# A helical minibinder at the surface of CbiX

The target is CbiX, a bacterial protein of cobalamin (vitamin B12) biosynthesis. Its site comprises two helical stretches and the loops beside them, and the binder is a 64-residue miniprotein with two helices.

Target sequence (possibly a single domain): MNALIVVAHGSRNKKSAQQVAALCQKISEKAQNKFDLVVHAFLQFASPLLGETIDDLVQRGARRVIVFPLFIAAGSHLLEDIPEAVETAGKTYPGVTFSITRHLGGIEALEDIIVHEVMTDVNFRE

Starting binder: SEKQRRIRELITRLARLNAAFIAAKAELAAAGGGGRAEELKERIEELEIQMDETAVQLLLEIMS

The two are predicted to dock like this:
């Protein structure tokens, strides 16, 4: 079983958590034939936490867990916390493959989308 | 369209937040230590969270 975890920082703002969940649902719909499960998790302040999510997925039979960090900026504390949690999980579950993808802010396609939207707006006349 | 207007607003907000983030990081690098450095670290974390929230909203608009 292949699982994807979309990880966000977390905040006490419930609207923010709902928006992360909604984005995760849209990713799940687009990735139906790549992953058996797509779930979200938070580092702090909101449920579910990353550690709990990893434990739950492994108990449900996950043998490959991919972690996608939903961050624009590569802050050292946040990027250290995710690699540390994944390293701990790898030691706890040696029969499970864990990997971390490039974070959101490192994806070139996002920059292309932003430029496209701006260029469409400036095509008003001839 | 209303969707394109919301996307442009979110892009503008993200650009503003990024500019503030860069400025705060530069100020922190110059500050050394003490109470100002701690205030800047808190501000930088707040900006990172707002940038990430804005990016999620932008992606939701684009994918809708």
């Amino acid at each position: 079983m292949n699982a994807l975890i979309v990880v966000a920082h977390g905040s006490r703002n419930k609207k923010s958590a709902q928006q992360v969940a909604a984005l995760c649902q849209k990713i799940s719909e687009k990735a139906q034939n790549k992953f058996d499960l797509v779930v979200h998790a938070f580092l702090q302040f909101a449920s579910p936490l990353l550690g709990e999510t990893i434990d739950d997925l492994v108990q449900r039979g996950a043998r490959r867990v991919i972690v996608f960090p939903l961050f624009i900026a590569a802050g050292s504390h946040l990027l250290e916390d995710i690699p540390e949690a994944v390293e701990t999980a790898g030691k706890t579950y040696p029969g499970v493959t864990f990997s971390i993808t490039r974070h959101l802010g490192g994806i070139e396609a996002l920059e292309d989308i932003i430029v496209h939207e701006v260029m469409t707006d400036v095509n008003f006349r001839e | 369209s209303e969707k394109q207007r919301r996307i442009r607003e979110l892009i503008t907000r993200l650009a503003r937040l990024n500019a503030a983030f860069i400025a705060a990081k530069a100020e922190l690098a110059a500050a050394g230590g003490g109470g100002r450095a701690e205030e800047l670290k808190e501000r930088i974390e707040e900006l990172e969270i707002q940038m990430d929230e804005t990016a999620v909203q932008l992606l939701l608009e684009i994918m809708s």

On the target, one helical stretch runs from Ser16 to Lys30, the other includes Ile113, Ile114 and Glu117, and the loops present His9 and Leu70 to Ala73. All structures and binding outcomes here are computed, and none has been measured. Each variant is made from, and compared with, the current lead, the best design up to that point.

## The middle of the second helix

The first variant changes binder Val56 to Phe. The valine nestles among target Gln19, Val20, Leu23 and Leu70. The predicted verdict is a loss. No reliable pose emerges, so the new contacts are unknown, but an aromatic ring is probably too large for the space.

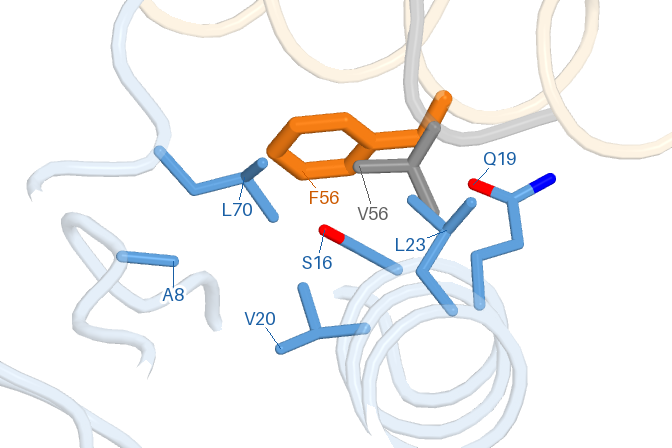
Val56 to Phe among target Gln19, Val20, Leu23 and Leu70, with the old side chain gray, the new one orange and target residues blue. Each close-up shows one of several predicted models, with close polar atoms joined by dashes; the text counts only contacts that most of the models share.

Binder Met51, which rests on target Ile72, next becomes Glu. In silico, affinity is on par with the starting design, which remains the lead. Glutamate also lies against Ile72, suggesting that its methylene groups can stand in for those of methionine.

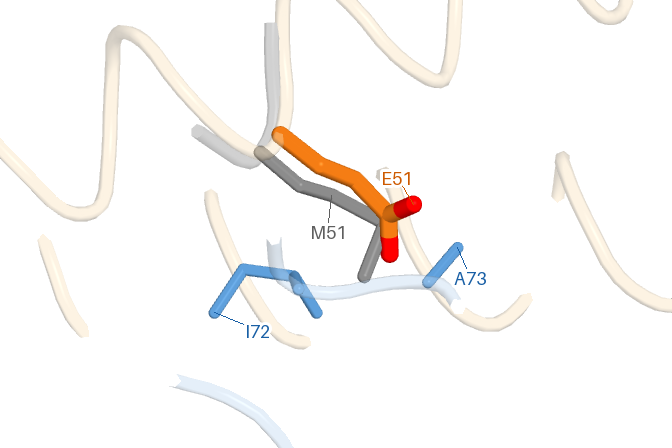
Met51 to Glu beside target Ile72 and Ala73.

Binder Glu53 to Arg replaces a side chain that lies against target Ser16 and hydrogen-bonds to it. As a result, predicted affinity decreases. Arginine only grazes Asn13 and Ser16 of the target. The likely cause is the missing hydrogen bond, since a carboxylate accepts one from a serine hydroxyl and a guanidinium group cannot.

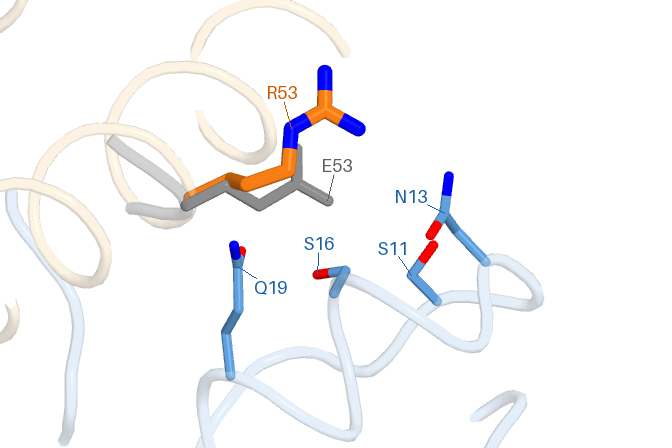
Glu53 to Arg near target Ser11, Asn13 and Ser16.

Binder Met51 to Tyr alters the contact with target Ile72 in another way. With this mutation, the target is expected to find the binder a looser partner. The pose is too uncertain to interpret, although the contrast with glutamate suggests that a rigid ring fits less easily than a flexible chain.

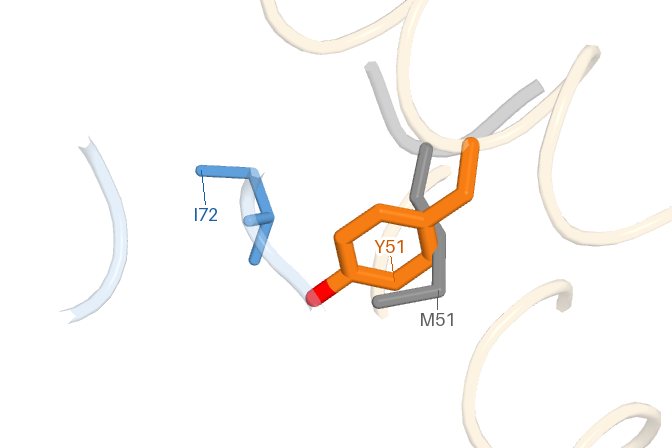
Met51 to Tyr beside target Ile72.

## The first helix and the serine contacts

Binder Phe21 to Tyr adds a hydroxyl to the ring that leans on target Ala73. The computed verdict is a gain, and this variant becomes the lead. Tyrosine keeps the same contact and shows no new hydrogen bond to the target, so the contacts do not explain the improvement.

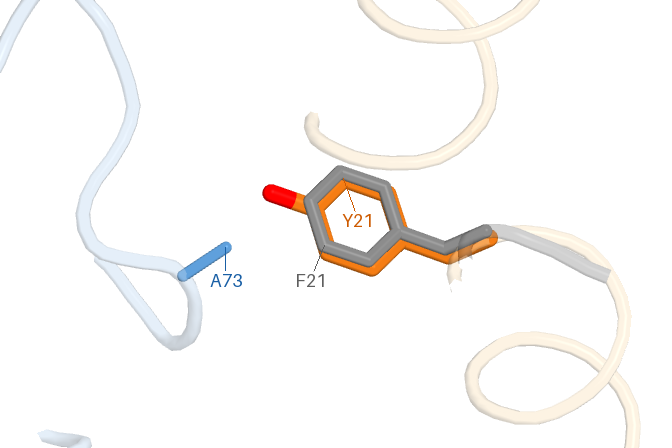
Phe21 to Tyr against target Ala73.

The next variant pairs binder Arg8 to Trp with Glu48 to Gln. Arg8 forms a salt bridge with target Asp121 in the starting model but has no stable partner in the current lead, and Glu48 just reaches target Ala73 and Gly75. Modelled affinity declines. Tryptophan finds no steady partner either, and glutamine makes the same faint contacts. Each mutation removes a charge, but neither can be singled out.

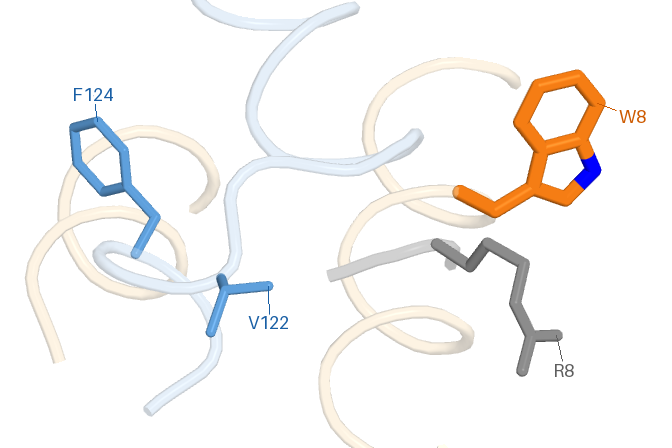
Arg8 to Trp near target Val122 and Phe124.

Three binder mutations then come together: Ile11 to Glu, Ile49 to Gly and Glu53 to Ser. In the lead, Ile11 touches target Glu117, Ile49 lies against His9, and Glu53 hydrogen-bonds to Ser11 and Ser16. Predicted affinity falls steeply.

The binder shifts, leaving Glu11 against target Leu110, Gly49 with little contact and Ser53 bonded to Gln19. Binder Leu14 and Met63 pick up target Ile72 and Ile27, but Asp52 lets go of Phe71 and the Ile72 backbone, and Val56 loses Leu70. Repulsion from Glu117, a helix weakened by glycine and the lost serine bonds could all contribute.

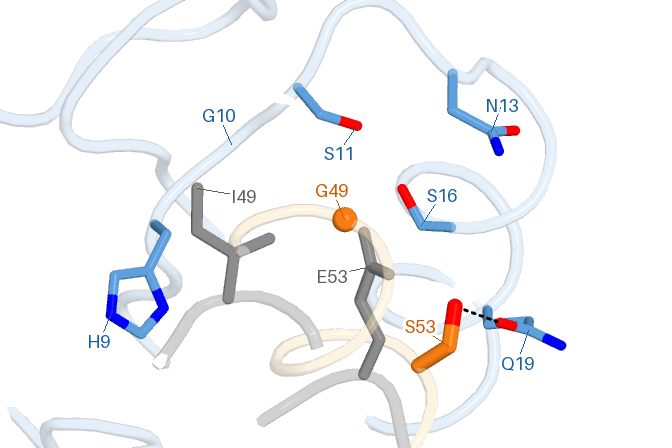
Glu53 to Ser and Ile49 to Gly near target His9, Ser11, Ser16 and Gln19.

Binder Arg8 to Glu is combined with Glu53 to Met, changing one residue without a steady partner and one bonded to target Ser11 and Ser16. The target is predicted to hold this variant more loosely. Glu8 remains unengaged, while Met53 touches Ser16 without bonding to it. This agrees with the result for Arg53, although the added negative charge near target Glu117 and Asp121 may share the blame.

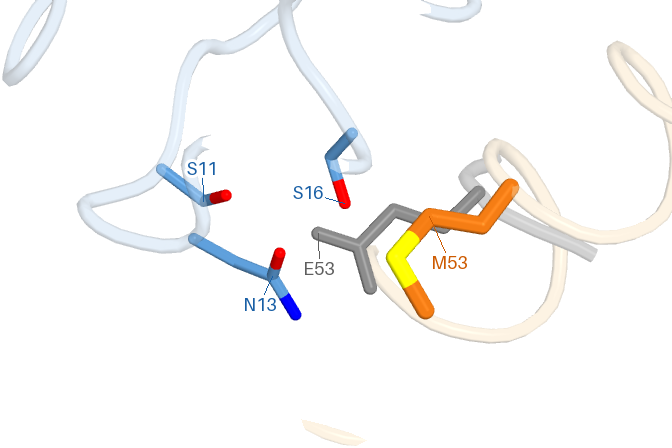
Glu53 to Met near target Ser11, Asn13 and Ser16.

Binder Arg8 to Lys and Ile11 to Ala replace the unpartnered arginine and the isoleucine that touches target Glu117. The calculation returns a gain, and both mutations pass into the lead. Lys8 forms a salt bridge with target Asp121, and Ala11 lightly brushes Ile114, Glu117 and Val118. Elsewhere, binder Ile49 loses target His9, and Glu53 loses its bond to Ser11. A smaller residue may let the helix settle so that lysine reaches the acid, but the two effects are not separated.

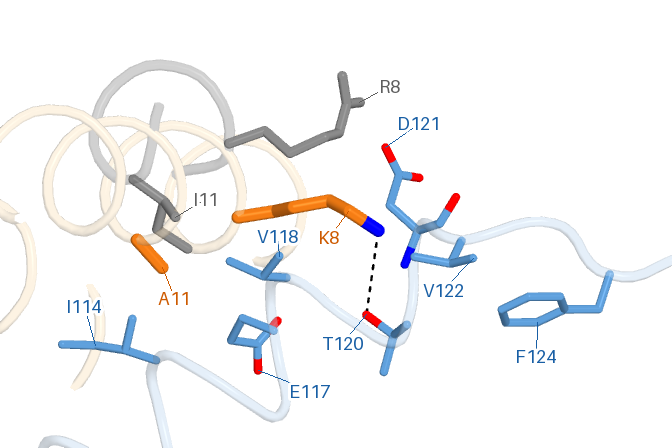
Arg8 to Lys and Ile11 to Ala facing target Ile114, Glu117, Val118 and Asp121.

## The hydrophobic patches and the histidine loop

Binder Val56 to Gln puts a polar side chain where valine meets target Gln19, Val20, Leu23 and Leu70. In silico, affinity drops below that of the current lead. Gln56 and the backbone of binder Glu53 both gain hydrogen bonds to target Gln19. However, the Val20 contact disappears, and binder Leu60 comes away from Gln19 and Lys26. The new bonds apparently do not repay the disturbed packing, and this result, like that for phenylalanine, points to a compact nonpolar residue here.

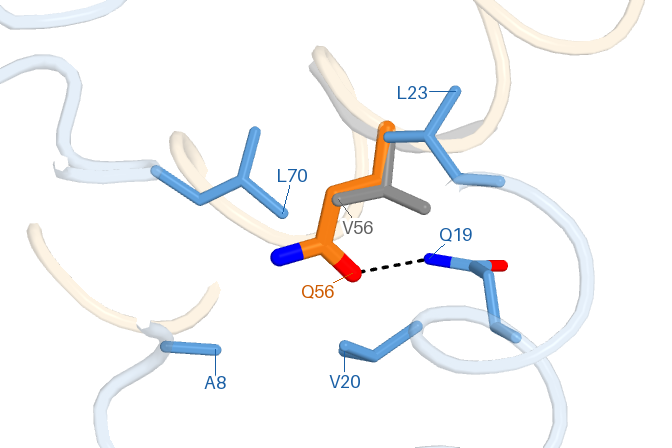
Val56 to Gln among target Gln19, Val20, Leu23 and Leu70.

Binder Ala11 to Lys lengthens a side chain that only skims target Ile114, Glu117 and Val118. This lowers the predicted affinity. Lysine lies on Ile114 without forming a salt bridge to Glu117, and binder Ile49 regains target His9. An unpaired charge on a tight, partly nonpolar surface plausibly costs more than these contacts return.

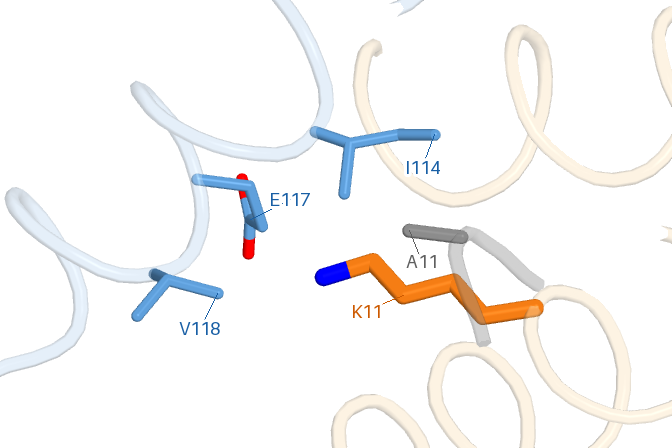
Ala11 to Lys near target Ile114, Glu117 and Val118.

Binder Asn18 to Met, Glu38 to Arg and Ile49 to His change three residues that have no steady hold on the target in the current lead. The target is expected to find this variant a tighter partner, and all three are carried forward. His49 rests against target His9, Met18 grazes Ile72 and Ile114, and Arg38 stays unengaged, while binder Leu60 loses target Lys26. The meeting of two histidine rings is an appealing explanation, but no variant isolates it.

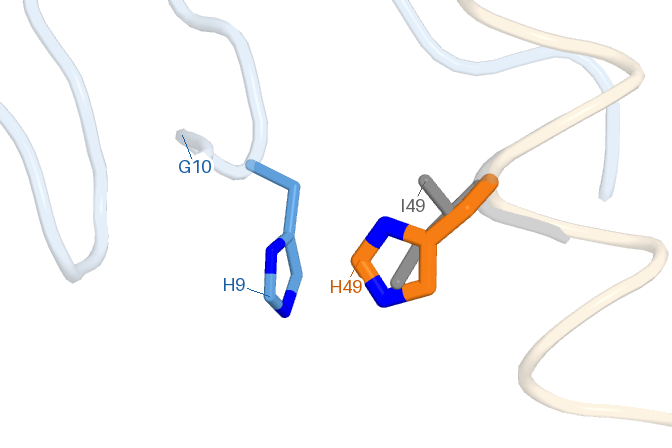
Ile49 to His beside target His9 and Gly10.

## The face around target Ile113 and Ile114

The next variant combines binder Lys41 to Arg, Met51 to Gln and Leu58 to Phe. Lys41 has no stable target contact, Met51 rests on Ile72, and Leu58 only just reaches Leu110. The predicted verdict is neutral, and the lead is unchanged. Arg41 remains free, Gln51 keeps Ile72, and Phe58 spreads over target Leu110, Ile113, Ile114 and Glu117. Binder Met18 moves onto Ile72, but Ile62 loses Ile113, so the ring may largely trade one contact for another.

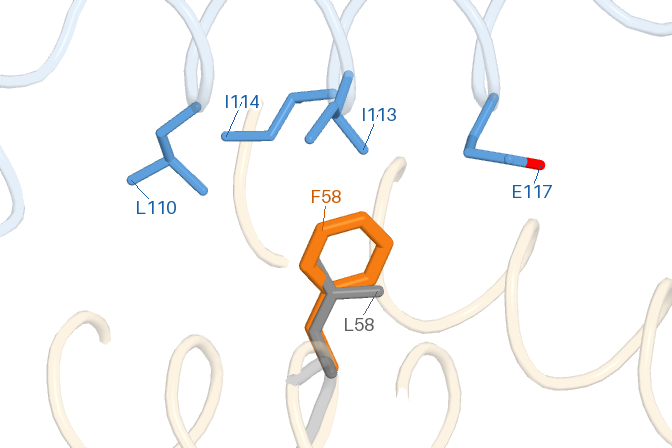
Leu58 to Phe against target Leu110, Ile113, Ile114 and Glu117.

Binder Met51 to Gln and Leu58 to Phe are then made on their own, at the same contacts with target Ile72 and Leu110. Computed affinity again matches the lead, which stays in place. The changes in contact recur, except that Phe58 does not rest on Leu110. Arg41 therefore seems to matter little, and more contact at position 58 need not mean a better design.

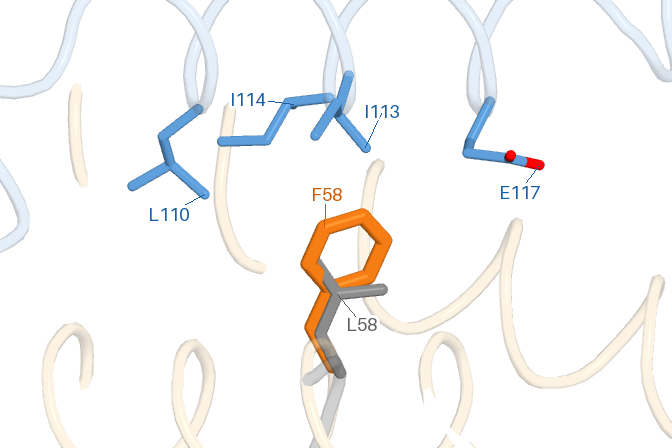
Leu58 to Phe, in the double mutant, near target Leu110, Ile113, Ile114 and Glu117.

## Polar anchors and the ends of the helices

Binder Asp52 to Thr is joined by Ile62 to His and Ser64 to Arg. Asp52 lies against target Phe71 and hydrogen-bonds to the Ile72 backbone, Ile62 covers Ile113, and Ser64 brushes Lys26. Together they reduce predicted affinity sharply. Thr52 keeps the backbone bond but loses Phe71, His62 scarcely reaches Ile113, and Arg64 has no steady partner. Binder Val56 also loses target Val20. Packing loosens at several points along the helix, which probably explains the fall, though the share of each mutation is unknown.

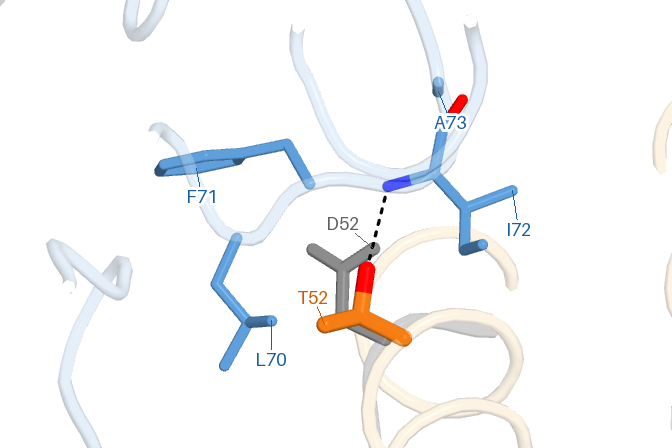
Asp52 to Thr beside the target loop from Leu70 to Ala73.

Another variant carries binder Ala15 to Leu, Met51 to Gln and Glu53 to Asp. Ala15 skims target Ile114 and Val118, Met51 touches Ile72, and Glu53 bonds to Ser16. The target is expected to hold it about as tightly as the lead, and it is not adopted. Gln51 and Asp53 preserve their predecessors' contacts. Leu15 and binder Ala11 settle on target Ile114, while Ala11 loses the Glu117 contact it makes in the lead and Ile62 loses Ile113. These changes may roughly cancel.

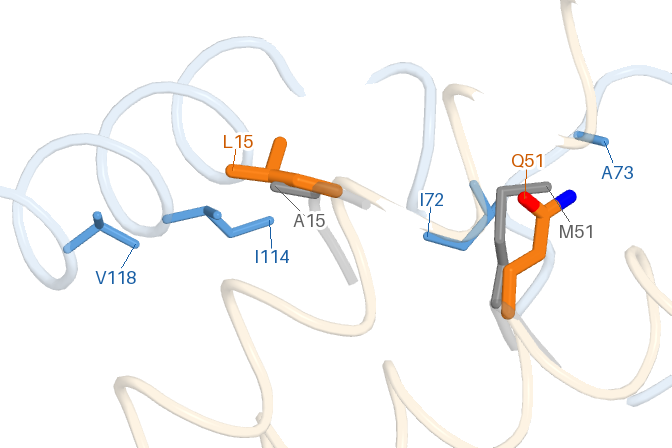
Met51 to Gln and Ala15 to Leu near target Ile72, Ala73, Ile114 and Val118.

Binder Ala30 to Glu, Lys41 to Arg and Glu53 to Asp alter two residues without steady target contacts and the one bonded to target Ser16. The computed verdict is neutral, so the lead stands. Glu30 and Arg41 remain unengaged, and Asp53 keeps the hydrogen bond. The carboxylate thus appears more important than the length of the chain carrying it.

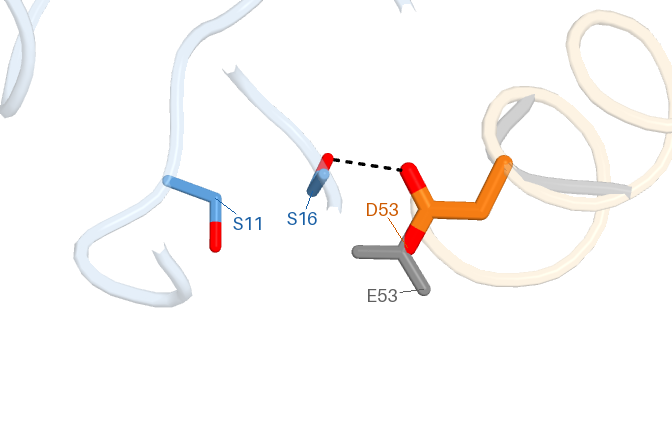
Glu53 to Asp near target Ser11 and Ser16.

Binder Lys8 to Leu and Ala11 to Met make the first helix more hydrophobic. In the current lead, Lys8 only brushes target Glu117, Thr120 and Phe124, and Ala11 rests on Glu117. In silico, affinity declines greatly. Leu8 grazes target Val122, and Met11 lies on Ile114 and Val118. Binder Leu60 regains target Lys26, but Ile62 loses Ile113. Crowding at position 11 and the removal of a positive charge near an acidic surface are both plausible causes.

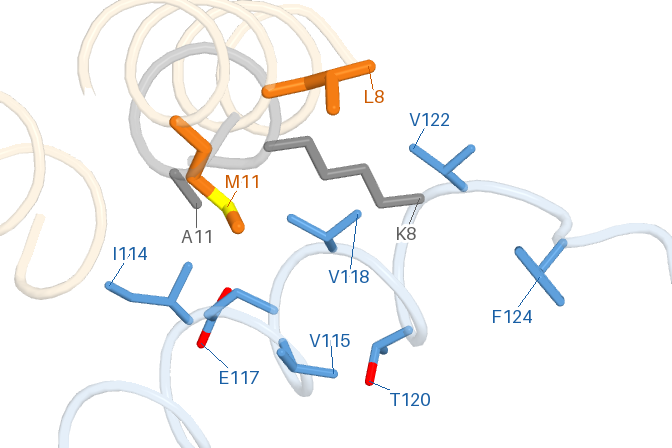
Ala11 to Met and Lys8 to Leu near target Ile114, Glu117, Val118 and Val122.

## What the target asks of a binder

The best design overall carries Arg8 to Lys, Ile11 to Ala, Asn18 to Met, Phe21 to Tyr, Glu38 to Arg and Ile49 to His. It is predicted to bind far better than the starting design, and its interface is modelled with confidence.

Final binder: SEKQRRIKELATRLARLMAAYIAAKAELAAAGGGGRARELKERIEELEHQMDETAVQLLLEIMS

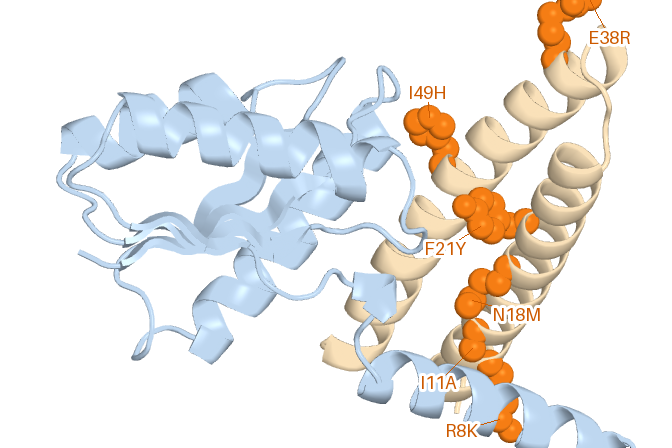
The final complex, with the target pale blue, the binder pale orange and the side chains that differ from the start as orange spheres.

The predictions favor an interface carried by the binder's second helix. Compact, nonpolar Val56 fits among target Gln19, Val20, Leu23 and Leu70. Binder Ala55, Leu59, Leu60, Ile62 and Met63 extend the nonpolar face over target Ile72, Leu104, Leu23, Ile113 and Ile27, although none is tested alone. Polar contacts accompany this packing: binder Asp52 bonds to the Ile72 backbone, Gln57 to Gln19, and an acid at position 53 to Ser16. Position 51 accepts a flexible chain, whether Met, Glu or Gln, against target Ile72.

Around this core, the predictions favor binder Tyr21 on target Ala73. With less certainty, because they arrive in combinations, they also favor His49 on target His9, a small residue at position 11 and a positive one at position 8, although the Lys8 salt bridge does not persist in the final model. They argue against Phe or Gln at binder position 56, an aromatic ring at 51, loss of the carboxylate at 53, and long or charged side chains at 11. Variants that loosen Asp52 from target Phe71 also fare poorly, and added bulk at binder positions 15 and 58 brings no predicted benefit in the combinations tried.